User: The target is an anaerobic, typically selenocysteine-containing protein from Methylobacteriaceae.

Target sequence: MLRHAPLGLGLMTILFAQAAAAQGKPDTPPKSASMPSVELKITKQDGKAVCSPTELRLAANSNVTINIISQSDSPVMLTSLNQFKNDQILHHDGDLAHAASGDGYTVKQNGKGVLKLRTLAAGEQEYGCASINNQKEVFRGKLILSPPSE

Starting nanobody: EVQLVESGGGVVQPGGSLRLSCAASGFTISKYNMYWYRQAAGIERELIASILTDGDTDYVDSVKGRFTISRDNSENTMYLQMNSLRAEDTGLYYCARPKSLWLLLFGGGSDGYAYWGQGTLVTVSS

Model: Every structure and effect on binding here is a computed judgment from a structure prediction model, not a measurement.

User: The first round swaps L101T in the nanobody's CDR3. What happens?

Model: L101 rests against target M77, T79, A99, G104 and Y105, with a backbone hydrogen bond to D103. The swap is predicted to boost binding and becomes the baseline. Threonine keeps that bond and adds another to target D103, so its hydroxyl may repay the lost hydrophobic contact.

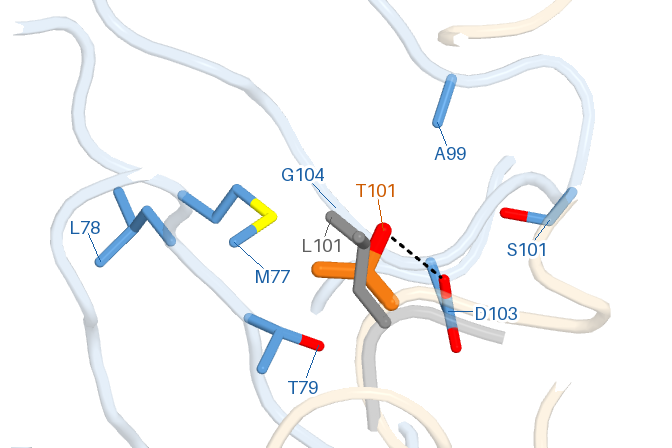
L101T near target T79 and D103, with the old side chain gray, the new one orange and target residues blue. Throughout, dashed lines are the polar contacts of just the one model drawn; the description keeps to bonds found in a majority of the models.

User: What about W102F next door?

Model: W102 touches target S80, L81 and E126, with backbone hydrogen bonds to T79 and D103. The variant underperforms badly in silico. It cannot be placed reliably on the target, so contacts offer no explanation.

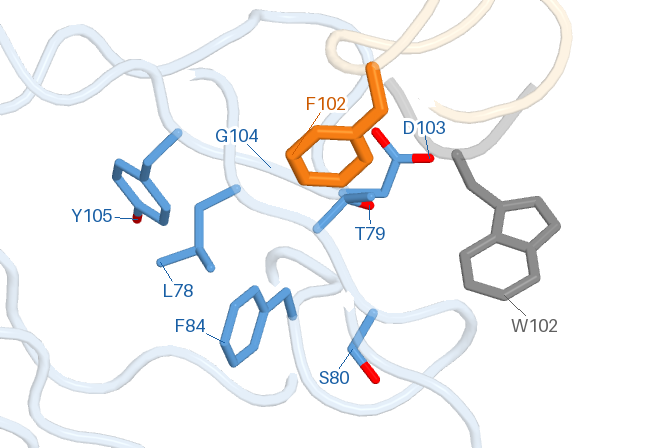
W102F laid onto the earlier pose, near target T79, S80 and D103.

User: And P98L, also in CDR3?

Model: P98 has no lasting contact with the target. Predicted affinity is higher with leucine, which joins the baseline. It only grazes target M77, A100 and S101, while binder F106 gains contact with target E126 and binder K31 loses a backbone bond to target A100. Removing proline's constraint may let the loop settle differently.

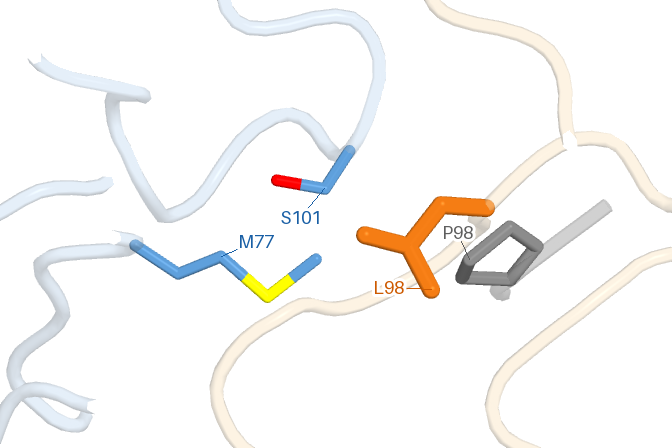
P98L beside target M77 and S101.

User: How do K31R in CDR1 and L52F in CDR2 fare together?

Model: K31 has no steady partner, and L52 touches target T106. The pair outperforms the baseline in silico, and both are kept. R31 meets target A100, while F52 spans target P75, A97, T106 and K108. The broad ring plausibly covers this patch better, though neither swap can be credited alone.

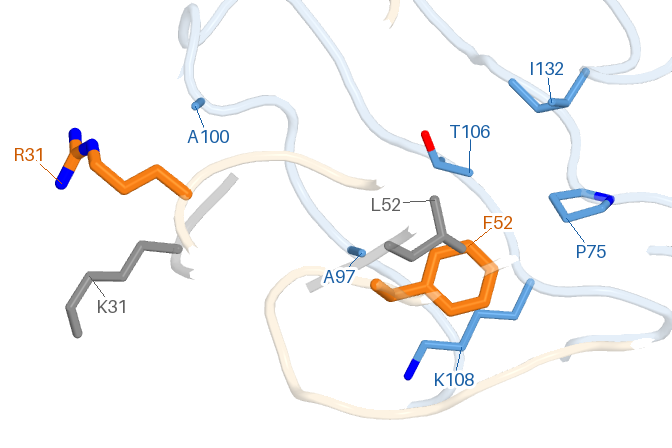
K31R and L52F with target P75, A97, A100, T106 and K108.

User: What if T101L restores the original leucine?

Model: T101 touches target T79 and hydrogen-bonds to D103. The reversal is expected to hurt, so threonine stays. Leucine reaches target M77, G104 and Y105 but gives up the side-chain bond to D103, again suggesting that this polar contact is worth more than extra packing.

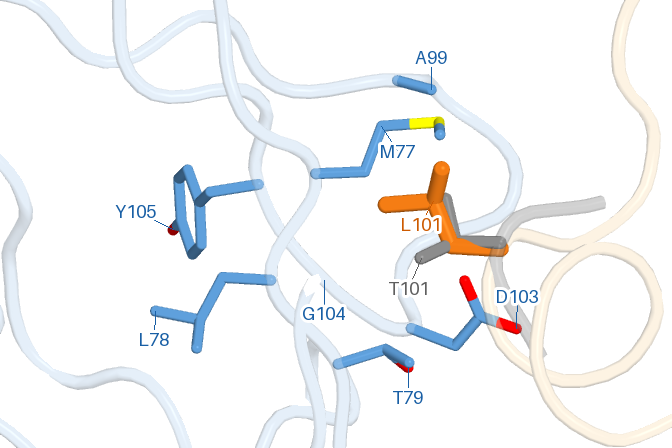
T101L among target M77, T79, D103 and Y105.

User: And T101L with Y113F, both in CDR3?

Model: T101 engages target T79 and D103, and Y113 leans on target Q135. Predicted affinity is much lower. Leucine again sacrifices the hydroxyl's bond, F113 loses steady contact, and hydrogen bonds from binder N33 to target T106 and binder Y37 to target Q135 disappear. These wider losses may explain the steeper drop.

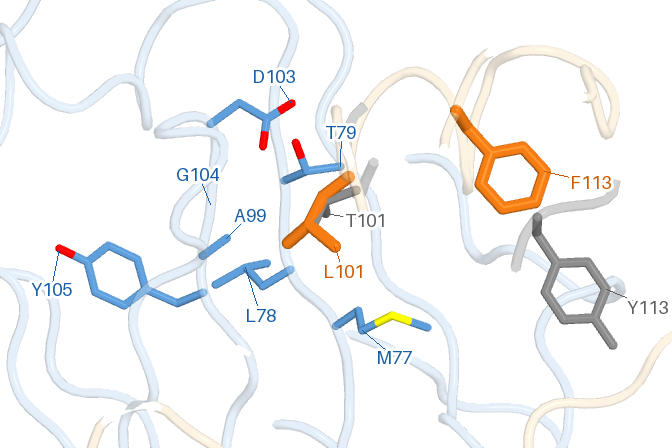
T101L and Y113F, with target M77, T79 and D103.

User: Suppose T101L comes with D111K instead?

Model: T101 has the same partners, while D111 in CDR3 has no steady one. Predicted binding is about unchanged, and the baseline stands. Leucine makes its familiar trade, and K111 finds no partner either. Lysine seems to offset leucine's cost, but the contacts do not show how.

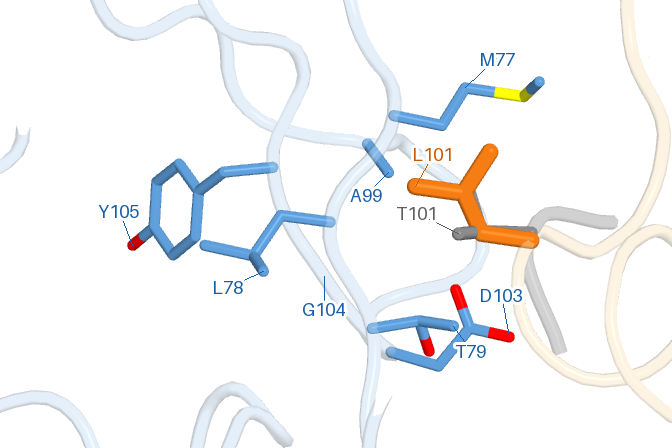
T101L near target M77, T79, A99 and D103.

User: What do Y35V in CDR1 and D58Q in CDR2 do?

Model: Y35 lies against target I132, and D58 touches target Q109 and hydrogen-bonds to its backbone. Together the swaps are predicted to diminish binding sharply. No dependable pose emerges, and either swap, or both, could be responsible.

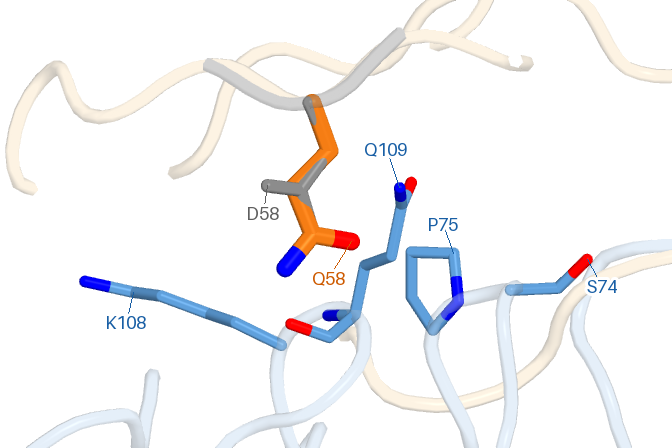
D58Q laid onto the earlier pose, near target P75, K108 and Q109.

User: How about W102F with A114D in CDR3?

Model: W102 now touches target L81 and D103, with a backbone bond to the latter, and A114 has no stable contact. The pair ties in silico and is not adopted. F102 contacts target T79, S80, L81, K85 and D103, while D114 brushes target Q135. Phenylalanine thus appears tolerable here, whether because of A114D or the baseline changes since round two.

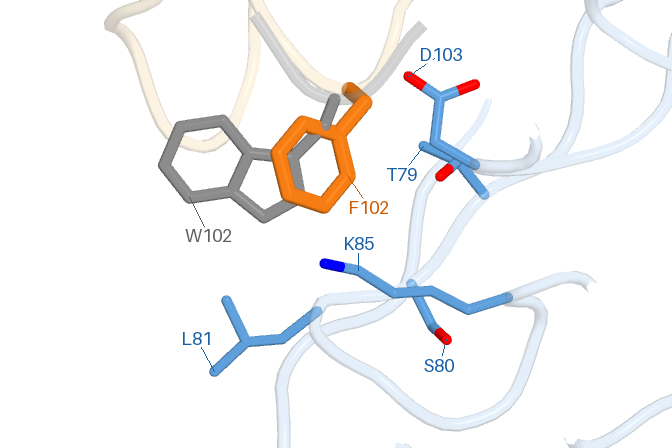
W102F among target T79, S80, L81, K85 and D103.

User: What does L105F do in that loop?

Model: L105 covers target T79, G128, C129, A130 and V138, with a backbone bond to R140. The swap is expected neither to help nor to hurt, so leucine remains. Phenylalanine fills much the same place, exchanging target C129 for M77, which suggests the patch accepts either hydrophobic shape.

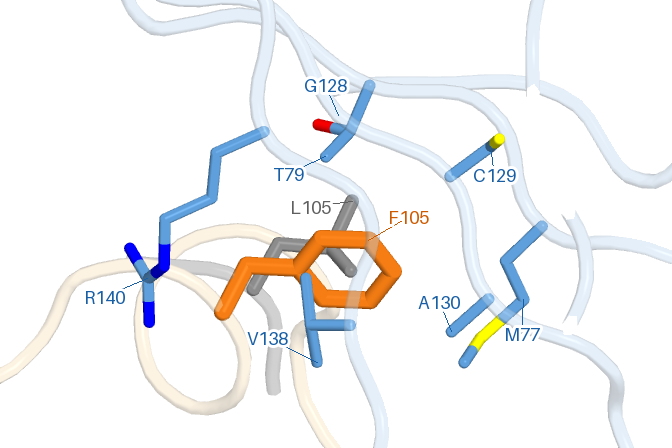
L105F against target M77, T79, A130 and V138.

User: And Y113F alone?

Model: Y113 rests on target Q135. Predicted affinity holds level, leaving the baseline as it is. F113 keeps the contact, so the hydroxyl looks dispensable, and the large drop in round six seems to depend on the combination.

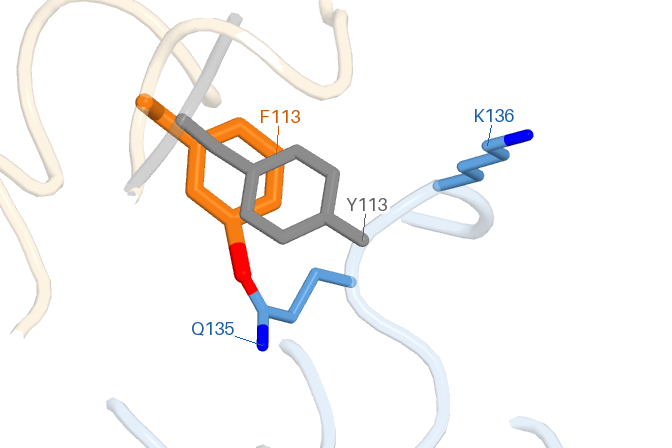
Y113F beside target Q135 and K136.

User: What comes of S100R in CDR3?

Model: S100 hydrogen-bonds to target D103. The variant performs about equally in silico and is not kept. Arginine forms a salt bridge with the same aspartate, perhaps just replacing one polar contact with another of similar value.

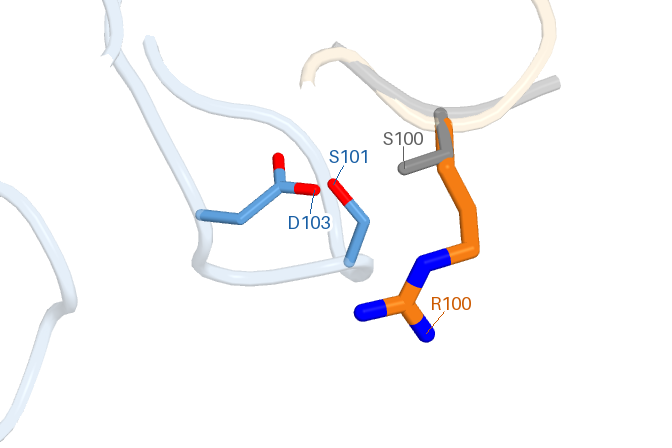
S100R near target S101 and D103.

User: And Y35P with L104I in CDR3?

Model: Y35 contacts target I132, and L104 contacts target M77 and Q135. This pair is expected to hurt greatly. The nanobody shifts, P35 loses contact, and I104 retains only target M77. Binder N33 and Y37 also lose their hydrogen bonds to the target. Losing the ring or introducing proline may unseat this face, though L104I could contribute.

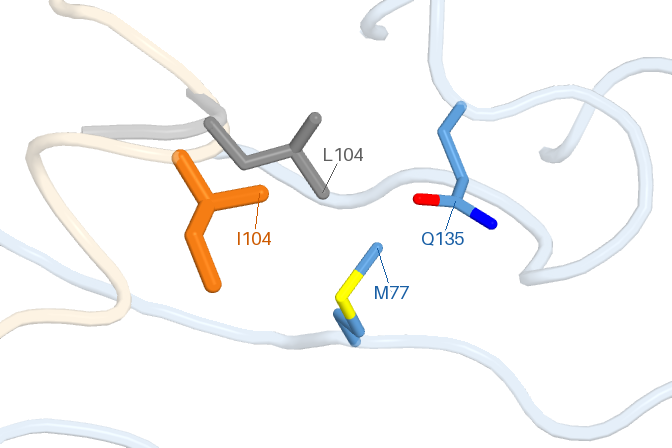
L104I with target M77 and Q135.

User: How does Y113L compare?

Model: The baseline's Y113 touches target Q135. Modelled binding stays about the same, and tyrosine is retained. Leucine reaches that glutamine too, so an aromatic ring appears unnecessary.

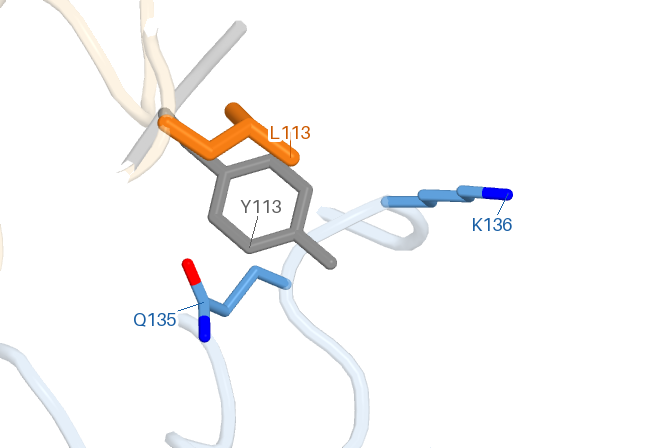
Y113L next to target Q135 and K136.

User: What about R31S with D56Y in CDR2?

Model: R31 touches target A100, and D56 lies against target K108 in a salt bridge. Predicted affinity is far lower. S31 hardly reaches its partner, and Y56 keeps the lysine contact without the charge pairing. Binder N33 loses its bond to target T106, and binder Y35 and Y37 lose target I132. The missing salt bridge may matter, but the swaps are not separated.

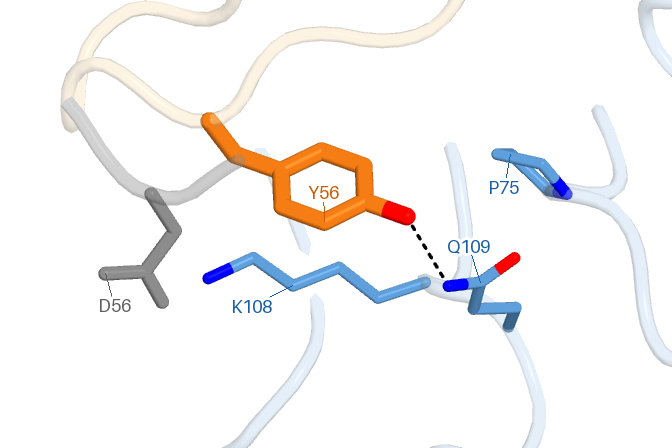
D56Y near target P75, K108 and Q109.

User: And Y35M by itself?

Model: Y35 sits against target I132. Methionine underperforms by a wide margin in silico. It makes no steady contact, the pose moves, and binder N33 and Y37 lose their bonds to target T106, I132 and Q135. Tyrosine's rigid ring may brace this region, which also fits the valine and proline variants.

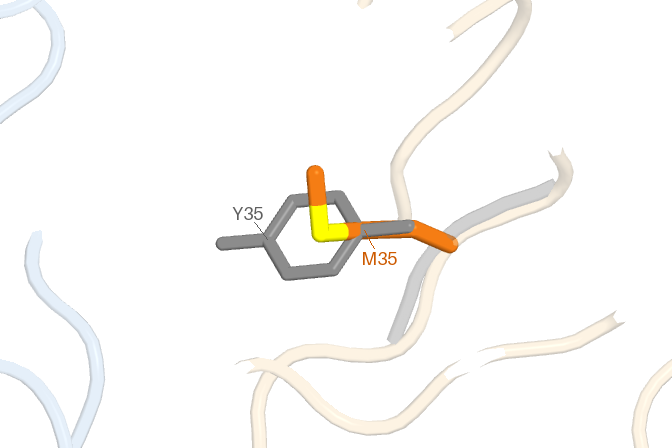
Y35M, with the old binder laid onto the new pose.

User: Which design comes out best overall?

Model: The one carrying K31R, L52F, P98L and L101T. It far outperforms the start in silico, with a confidently predicted interface.

Its sequence: EVQLVESGGGVVQPGGSLRLSCAASGFTISRYNMYWYRQAAGIERELIASIFTDGDTDYVDSVKGRFTISRDNSENTMYLQMNSLRAEDTGLYYCARLKSTWLLLFGGGSDGYAYWGQGTLVTVSS

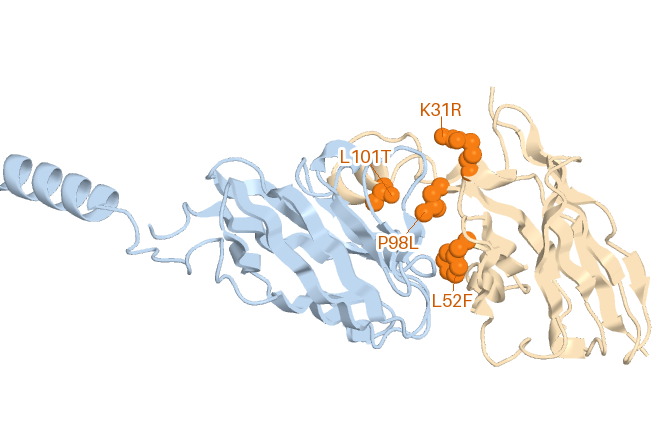
The final complex, with the target pale blue, the binder pale orange and side chains that differ from the start as orange spheres.

User: What does this target want from a binder?

Model: The predictions favor a CDR3 that combines polar and hydrophobic contacts. Binder T101 and serine or arginine at 100 engage target D103, while binder L98, W102, L104, L105 and F106 cover the surface around target M77, T79, L81 and A130. Binder positions 105 and 113 accept the other bulky side chains tried.

Elsewhere, they favor binder Y35 against target I132, with the hydrogen bonds of binder N33 and Y37 intact. They also favor binder F52 and R31 as a pair, and the best design sets acidic binder D54 and D56 beside target K108.

They argue against replacing binder Y35, restoring L101 alone, or combining R31S with D56Y. W102F is risky, since its predicted effect depends on the surrounding sequence.